Researcher: The binder covers the end of a helix, plus neighbouring strands and loops, on an acetyltransferase from Levilactobacillus spicheri. It is a nanobody, numbered sequentially rather than by an antibody scheme.

Target: MSLTEAPGRLTIVENDQLLASLHYLTLADDTWVLEQIFVRPSQSTDLAVQLLKRFTSLANAAAVPVKLLDPYAKTYFATYPVLDHLADHQLPVRGPGAVRPVD

Starting nanobody: DVQLQESGGGLVQAGGSLRLSCAASGSIFSIDIAGWWRQAPGKEREFVARISRSGSTKLADSVKGRFTISIDSAENTLALQMNRLKPEDTAVYYCFALRNQVYWGQGTQVTVSS

A model of the two together, with the target as the first chain:
């Protein structure tokens, strides 16, 4: 499995099959918005954790503010407050939200 | 896959200037964000500056107006111009480059004497 580079997207691919992805966008004020995490239904949610760890490393190194929309990510960062600049208005999400990849 | 090497550090008197450079192997200018962090003895690492592929920059409040970040595409280098240096700027300065992961240099010492 390998993470691949793309602006606003982190992916885990195996044998040319997308197993998981994390999508984010950059606002004009350099805020990163984590929009959605997808995990193929046959795969472990450990892939979402791998993507979230990589996202955290990138956002913290870049020293950017982060906002969260994805329900799984909201729960994860409420449990593990490892983002240096998480936005103040994030509300806890009740339950995990990993979903299938969208084409 | 990116290797980063800082240079330009040294000893300088307060009020002086230094220019740090970060040389990259490979394609630093295809990266999304590059920049600098610093770490003073006994302190946590502190963000200094970043520059994006679009040319957007951000500097820490403690260095705004004194430091400037730039990319020299001809030399494949990231630069940090540091003016009006203060003893508080004494630290090891690390460059970083961000693509699919974060790449760090080994650091260069900057010492500002009063």
């Amino acid at each position: 499995m390998s993470l691949t580079e793309a602006p606003g997207r982190l992916t885990i691919v195996e044998n040319d099959q997308l197993l998981a992805s994390l999508h984010y966008l950059t606002l004009a004020d350099d805020t990163w918005v984590l929009e959605q995490i997808f995990v193929r239904p046959s795969q472990s949610t450990d892939l979402a954790v791998q993507l979230l760890k990589r996202f955290t490393s990138l956002a913290n190194a870049a020293a950017v503010p982060v906002k969260l929309l994805d329900p799984y990510a909201k729960t994860y960062f409420a449990t593990y407050p490892v983002l240096d600049h998480l936005a103040d208005h994030q509300l806890p999400v009740r339950g995990p939200g990993a979903v299938r990849p969208v084409d | 896959d990116v290797q980063l090497q800082e240079s330009g550090g040294g000893l300088v008197q307060a009020g002086g200037s230094l220019r740090l450079s970060c040389a990259a192997s490979g394609s630093i200018f295809s990266i999304d964000i590059a920049g600098w962090w610093r770490q003073a003895p006994g302190k946590e690492r502190e963000f200094v500056a970043r520059i994006s592929r679009s040319g957007s920059t951000k500097l820490a409040d403690s260095v705004k107006g004194r430091f400037t970040i730039s990319i020299d595409s001809a030399e494949n280098t990231l630069a940090l111009q540091m003016n009006r240096l203060k003893p508080e700027d004494t630290a090891v300065y690390y460059c970083f480059a961000l693509r699919n992961q974060v790449y760090w240099g080994q650091g260069t010492q900057v010492t500002v004497s009063s």

Modeller: Every structure and outcome here is a computed prediction, with no bench measurement behind it. Each mutant is compared with the parent sequence, meaning the best design so far.

Researcher: Before I order R50V/L98F/N100Y/Q101S, does it hurt binding?

Modeller: Yes, predicted binding suffers badly, and no reliable pose emerges. In the parent, CDR2's Arg50 forms a salt bridge with target Asp30 and hydrogen bonds to the backbone of target Ala62 and Ala63. Valine can do neither. The CDR3 swaps also alter residues touching target Glu5, Arg54 and Leu58, so the blame cannot be divided.

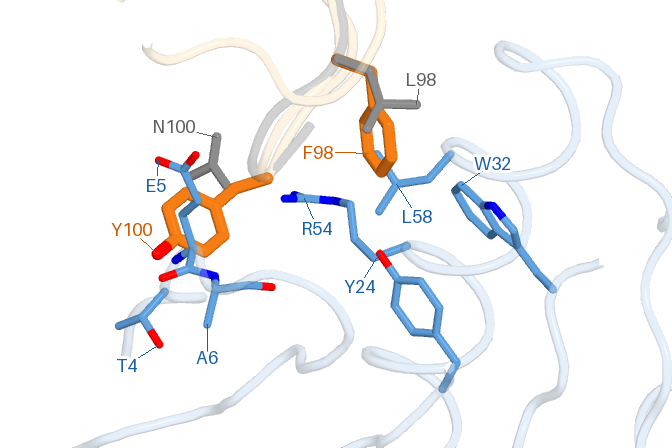
L98F and N100Y overlaid on the parent's pose near target Glu5, Arg54 and Leu58, with old side chains gray, new ones orange and target residues blue. Only one of the repeated predictions is pictured each time, with dashes for its possible hydrogen bonds; the discussion ignores those that don't recur across predictions.

Researcher: Would F96Y bind any differently from the parent sequence?

Modeller: Yes, far more weakly in the prediction, with no convincing placement. CDR3's Phe96 rests on target Ala61 and Ala62 at the helix end. Tyrosine adds only a hydroxyl, which suggests this nonpolar spot lacks room or a partner for it.

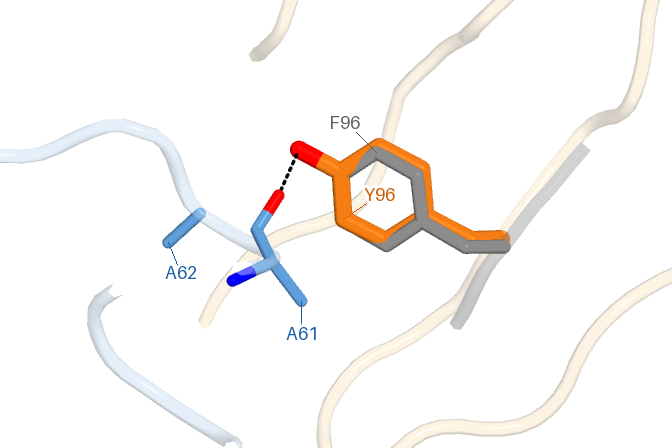
F96Y beside target Ala61 and Ala62.

Researcher: Would one anticipate weaker binding from A34I/L98I/Q101R?

Modeller: No, comparable binding is anticipated, so the parent stays. The binder's Ile98 keeps leucine's contact with target Leu58 and adds Ala61 and Ala62. Arg101 lies against target Arg54 as glutamine did, and position 34 still has no lasting contact. The binder's Ile33 gains target Trp32 while Arg50 loses its packing on target Asp30, so the changes may cancel.

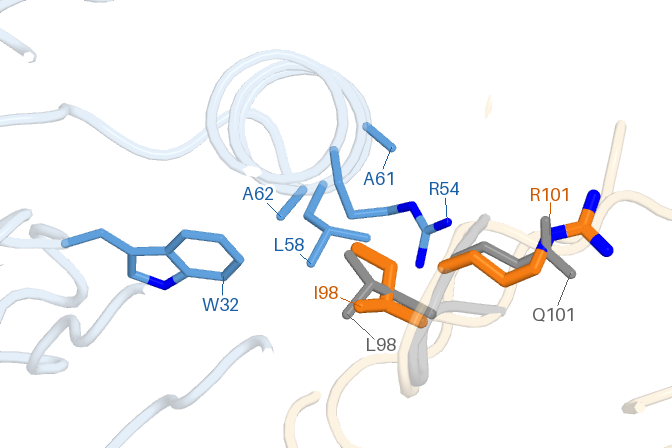
L98I and Q101R near target Arg54, Leu58, Ala61 and Ala62.

Researcher: Does R53N cost us any binding?

Modeller: No, it is predicted to be essentially neutral, and is not kept. Neither side chain at this CDR2 position touches the target consistently. Arg50 loses its packing on target Asp30, apparently at little cost.

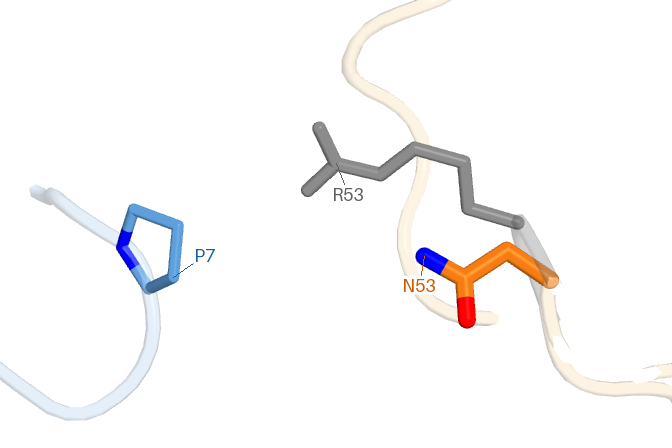
R53N with target Pro7.

Researcher: Would S30A/R50Y/F96Y/V102K change binding?

Modeller: Yes, it is modelled as much weaker, without a dependable pose. F96Y is damaging even alone. Tyr50 also gives up the charge that pairs with target Asp30, and Lys102 puts a charge where valine covers target Leu58 and Ala61. The binder's Ser30 has no regular contact to lose.

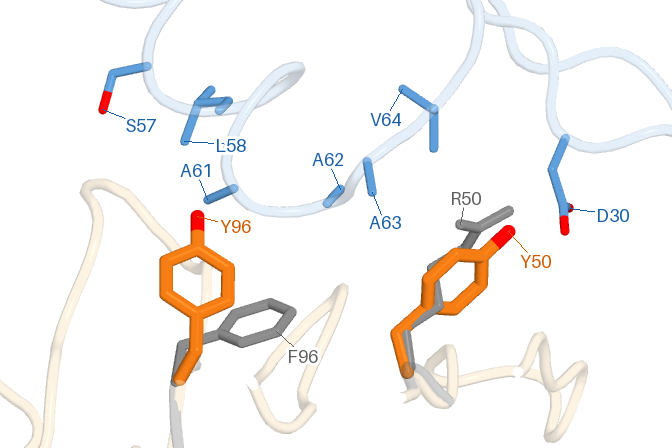
R50Y and F96Y overlaid on the parent's pose near target Asp30, Ala61, Ala62 and Ala63.

Researcher: Should I expect D32Q to bind less well?

Modeller: No, better binding is expected, and it becomes the parent sequence. CDR1's Asp32 sits near target Glu5, negative against negative. Glutamine removes that charge and hydrogen bonds to target Tyr24, while the binder's Leu98 gains contact with target Trp32. Both the relieved repulsion and the new bond plausibly help.

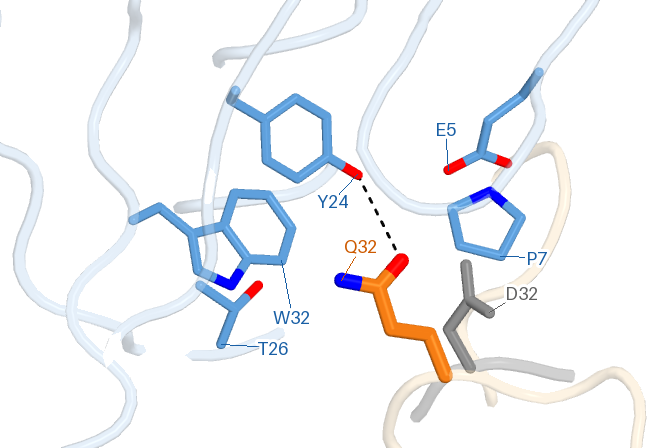
D32Q near target Glu5, Tyr24 and Trp32.

Researcher: Before I order Q32Y/I33A/R50N, does it hurt binding?

Modeller: Yes, severely by prediction, and the pose becomes uncertain. It replaces the glutamine bonded to target Tyr24, trims the isoleucine resting on target Ala62, and leaves position 50 without a charge for target Asp30. Any of these could matter.

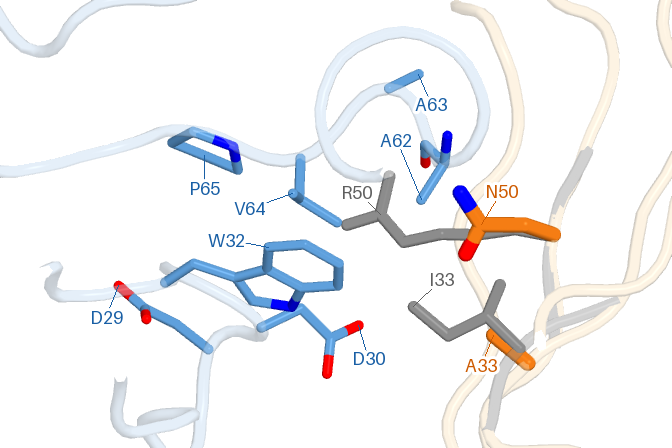
R50N and I33A overlaid on the parent's pose near target Asp30, Ala62 and Ala63.

Researcher: Would F96Q/L98I/N100G bind differently?

Modeller: Yes, it is predicted to bind more weakly. Gln96 trades the ring's packing for a hydrogen bond to the backbone of target Ala61, and framework Trp37 loses its own bond there. Ile98 shifts from target Trp32 and Leu58 to Ala61 and Ala62, and Gly100 drops asparagine's backbone bond to target Arg54. New hydrogen bonds to target Asp30 and Glu5 apparently do not compensate. I suspect the missing ring, though it is not isolated here.

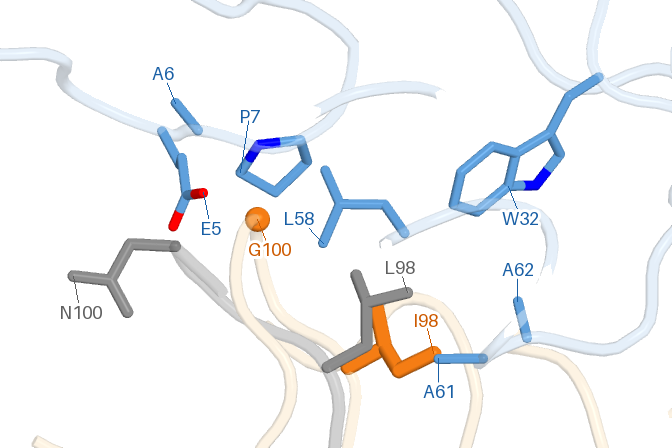
L98I and N100G near target Glu5, Trp32, Leu58, Ala61 and Ala62.

Researcher: Would one anticipate weaker binding from I33V/S56T/R99L/V102T?

Modeller: Yes, much weaker binding is anticipated. Val33 still meets target Ala62, but Thr56 merely rests against target Asp30, where serine makes a hydrogen bond. Polar Thr102 only grazes target Leu58 and Ala61, and position 99 stays out of steady contact. The binder's Leu98 also loses target Leu58, and Asn100 its bond to target Arg54, so CDR3 may be loosening from the helix.

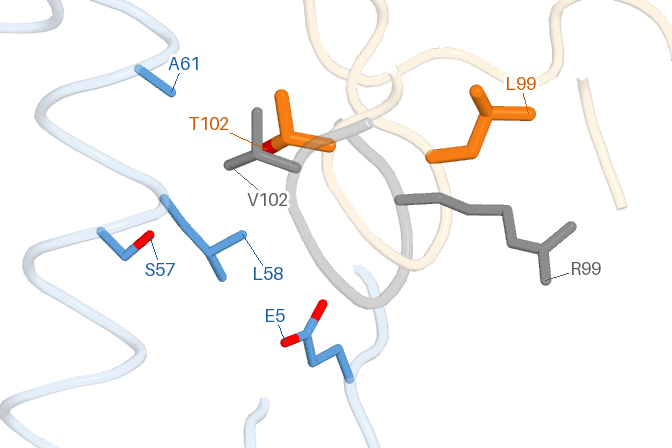
V102T and R99L near target Glu5, Leu58 and Ala61.

Researcher: Does F96T hurt binding?

Modeller: Yes, the predicted loss is large. Threonine keeps no steady hold on the target, where phenylalanine covers Ala61 and Ala62. Alanines offer only methyl groups, so the binder probably has to supply the nonpolar bulk.

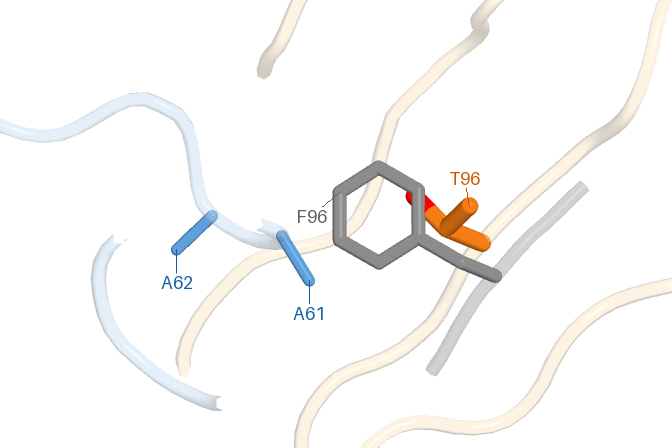
F96T beside target Ala61 and Ala62.

Researcher: Would R50E/F96I/V102K bind any differently?

Modeller: Yes, far more weakly in the model, which finds no trustworthy pose. Glu50 would face target Asp30 with a like charge, Ile96 lacks the ring, and Lys102 brings charge to a nonpolar patch of the helix. All are plausible liabilities.

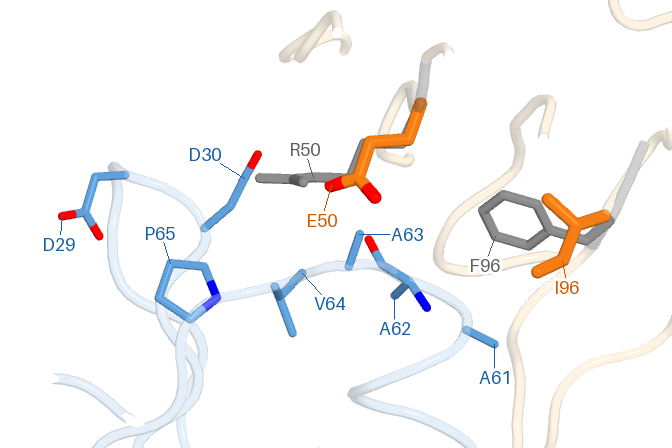
R50E and F96I overlaid on the parent's pose near target Asp30, Ala61 and Ala62.

Researcher: Should I expect Q32F/S56R/V102S to bind less well?

Modeller: Yes, a steep drop is expected, with the placement unresolved. Phe32 cannot hydrogen bond to target Tyr24, and Ser102 offers little nonpolar surface to target Leu58 and Ala61. Arg56 replaces the serine bonded to target Asp30, but without a pose its effect is unreadable.

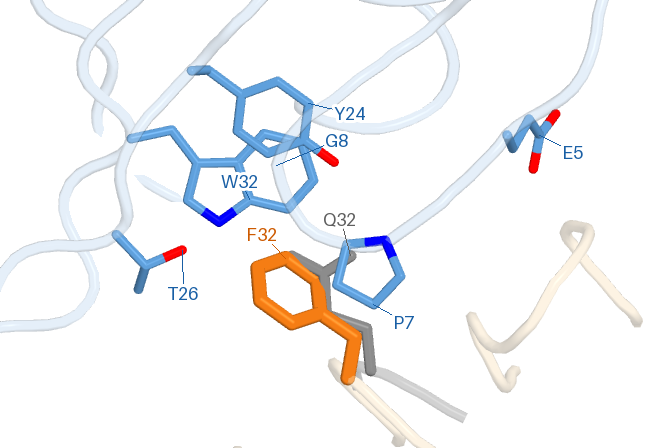
Q32F near target Glu5, Pro7 and Tyr24.

Researcher: Before I order L98I/R99L/N100G/V102L, does it hurt binding?

Modeller: No, it is predicted to help greatly, and becomes the parent sequence. In CDR3, Ile98 keeps target Trp32 and Leu58 and adds Ala62, while Leu102 holds target Ala61 but leaves Leu58. Leu99 brushes target Pro7, and Gly100 skims Glu5 through Pro7 instead of bonding to Arg54. The binder's Gln32, Ser52 and Gln101 gain target Pro7, Asp30 and Glu5 respectively. Glycine may let the loop resettle while Phe96 stays in place. Several of these swaps also occur in weaker mutants, so the credit belongs to the combination.

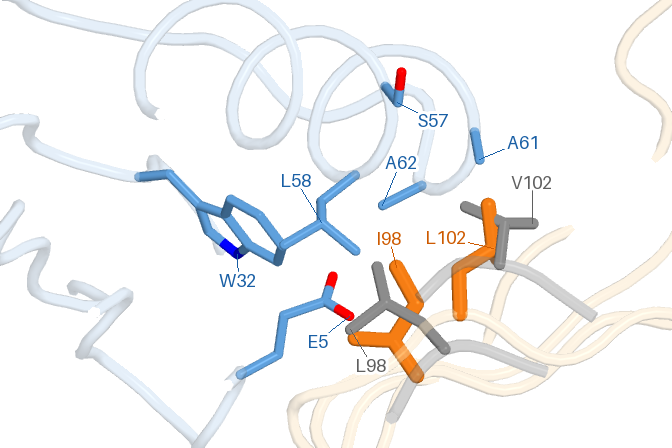
L98I and V102L near target Trp32, Leu58, Ala61 and Ala62.

Researcher: Would I33V/S56M/L99F/L102G bind differently?

Modeller: Yes, much more weakly by prediction. Gly102 loses leucine's hold on target Ala61, and Met56 lies against target Asp29 and Asp30 without serine's hydrogen bond. Val33 and Phe99 keep similar contacts to before. Arg50, though unchanged, loses its salt bridge and its bond to target Ala62, so nearby swaps seem able to dislodge it.

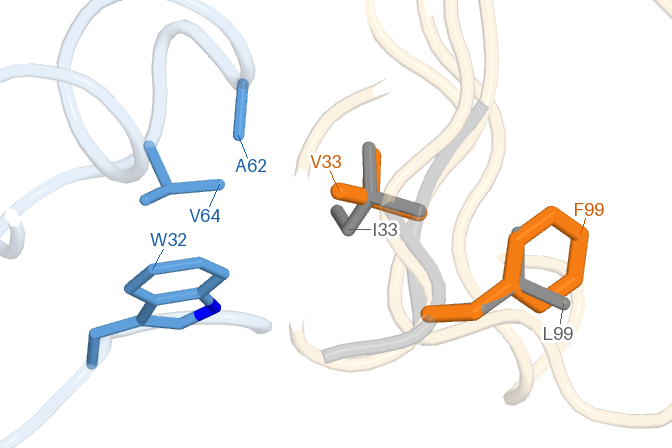
I33V and L99F with target Trp32, Ala62 and Val64.

Researcher: Would one anticipate weaker binding from I33V/L99I/G100N/L102Y?

Modeller: Yes, far weaker binding is anticipated, and no pose is credible. Asn100 restores a side chain where glycine skims the target, and Tyr102 may be too bulky beside target Ala61. Every mutant carrying Val33 so far fares badly, but always alongside other swaps, so the cause stays open.

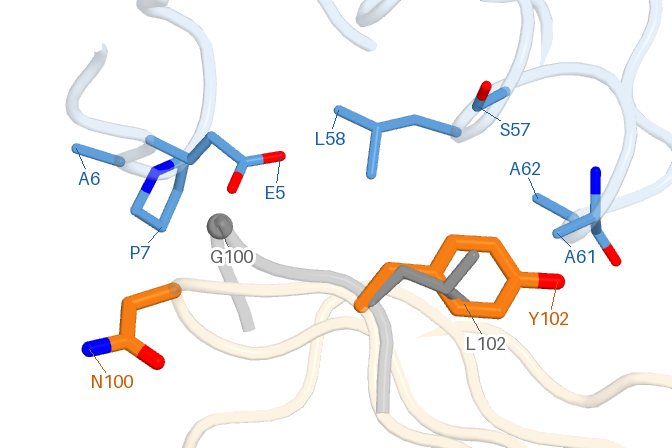
L102Y and G100N overlaid on the parent's pose near target Glu5, Pro7, Leu58 and Ala61.

Researcher: Does Q32E/S52T/L99R/Q101R hurt binding?

Modeller: Yes, predicted binding suffers. Glu32 keeps target Pro7 but loses the bond to Tyr24, and returns a negative charge to the region of target Glu5. Thr52 touches target Asp30 without serine's hydrogen bond, and Arg50 loses its salt bridge there. Arg99 slips off target Pro7, while Arg101 retains Glu5. The lost polar contacts probably outweigh new packing on target Trp32 and Ala63.

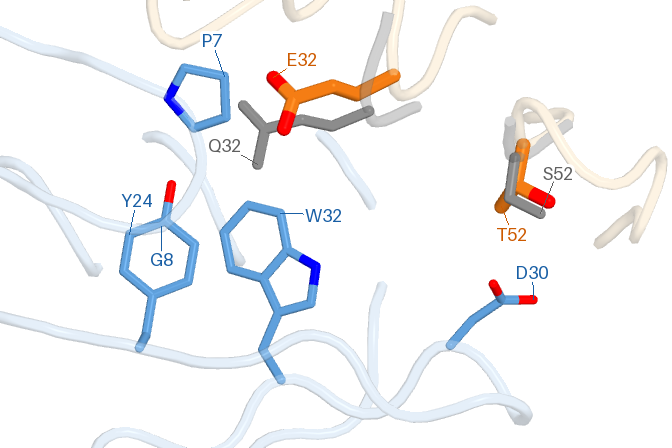
Q32E and S52T near target Pro7, Tyr24 and Asp30.

Researcher: Would R50Y/L99M/L102F change binding?

Modeller: Yes, it is computed to be much weaker, with no settled pose. Tyrosine cannot reproduce Arg50's salt bridge to target Asp30 and is unlikely to match its bonds to the Ala62 and Ala63 backbone. That is my main suspect, although the swaps beside target Pro7 and Ala61 may contribute.

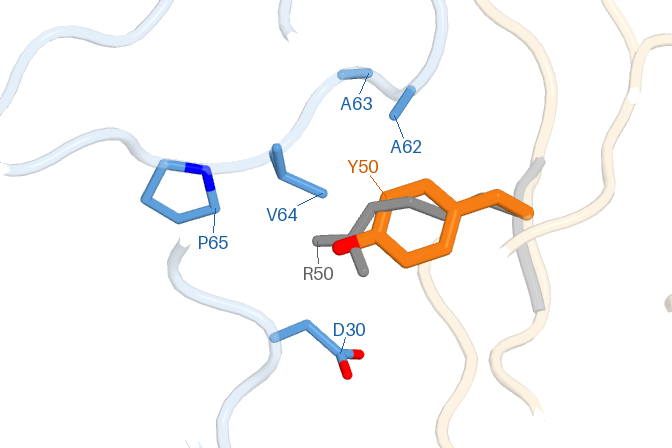
R50Y overlaid on the parent's pose near target Asp30, Ala62, Ala63 and Val64.

Researcher: Should I expect I31L/S56R/Q101R to bind less well?

Modeller: No, stronger binding is expected, and these swaps are kept. CDR2's Arg56 trades serine's bond to target Asp30 for one to the Ala28 backbone, and lies along Asp29 and Asp30. Arg101 rests on target Glu5 as glutamine did, and position 31 still lacks steady contact. Positive charge plausibly suits these acidic surroundings, though both arginines also appear in weaker mutants and neither is tested alone.

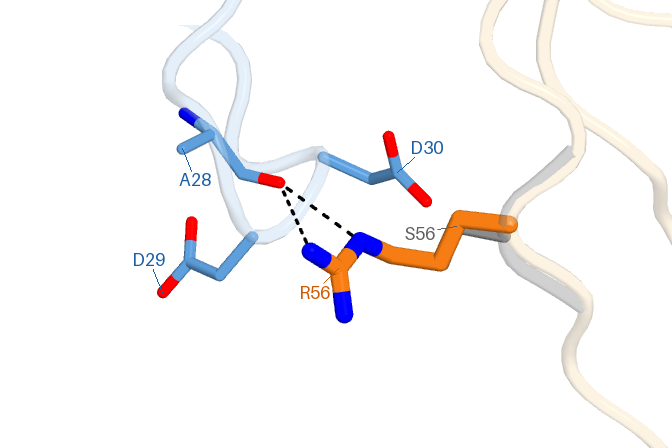
S56R beside target Ala28, Asp29 and Asp30.

Researcher: Which design is best overall?

Modeller: That last mutant, which carries I31L/D32Q/S56R/L98I/R99L/N100G/Q101R/V102L. Its interface is confidently modelled, and it is predicted to bind far better than the start.

Final nanobody: DVQLQESGGGLVQAGGSLRLSCAASGSIFSLQIAGWWRQAPGKEREFVARISRSGRTKLADSVKGRFTISIDSAENTLALQMNRLKPEDTAVYYCFAILGRLYWGQGTQVTVSS

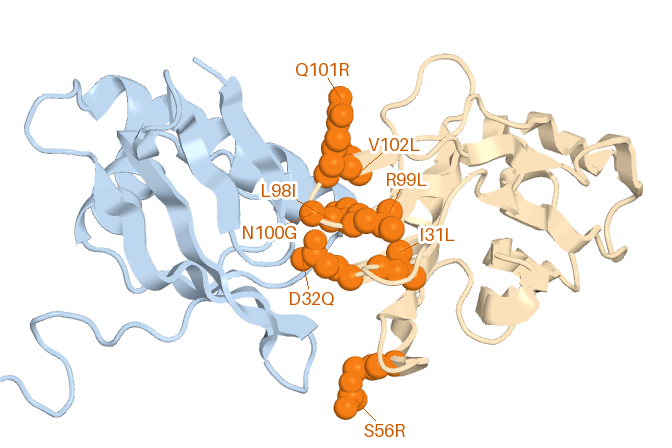
The whole final complex, with the target pale blue, the binder pale orange and side chains differing from the start as orange spheres.

Researcher: So what does this target want from a binder?

Modeller: The predictions favor nonpolar cover over the target's helix end, around Leu58, Ala61 and Ala62. The binder supplies Phe96, Ile33, Ile98 and Leu102, with framework Trp37 on target Ala61 and Phe47 on Ala63. Phe96 has the clearest support, since tyrosine and threonine each fare badly alone. Glycine at 100 and leucine at 99 suit this CDR3 as part of a combination.

Around that patch, they favor polar side chains matched to an acidic surface: Arg50 for target Asp30 and the nearby backbone, neutral Gln32 for target Tyr24 and, less certainly, Arg56 along target Asp29 and Asp30 and Arg101 by target Glu5.

They disfavor an acid at binder position 32 and replacing Phe96. On evidence from combined swaps only, they also disfavor replacing Arg50, shrinking Ile33, and putting tiny, polar or aromatic side chains at 102.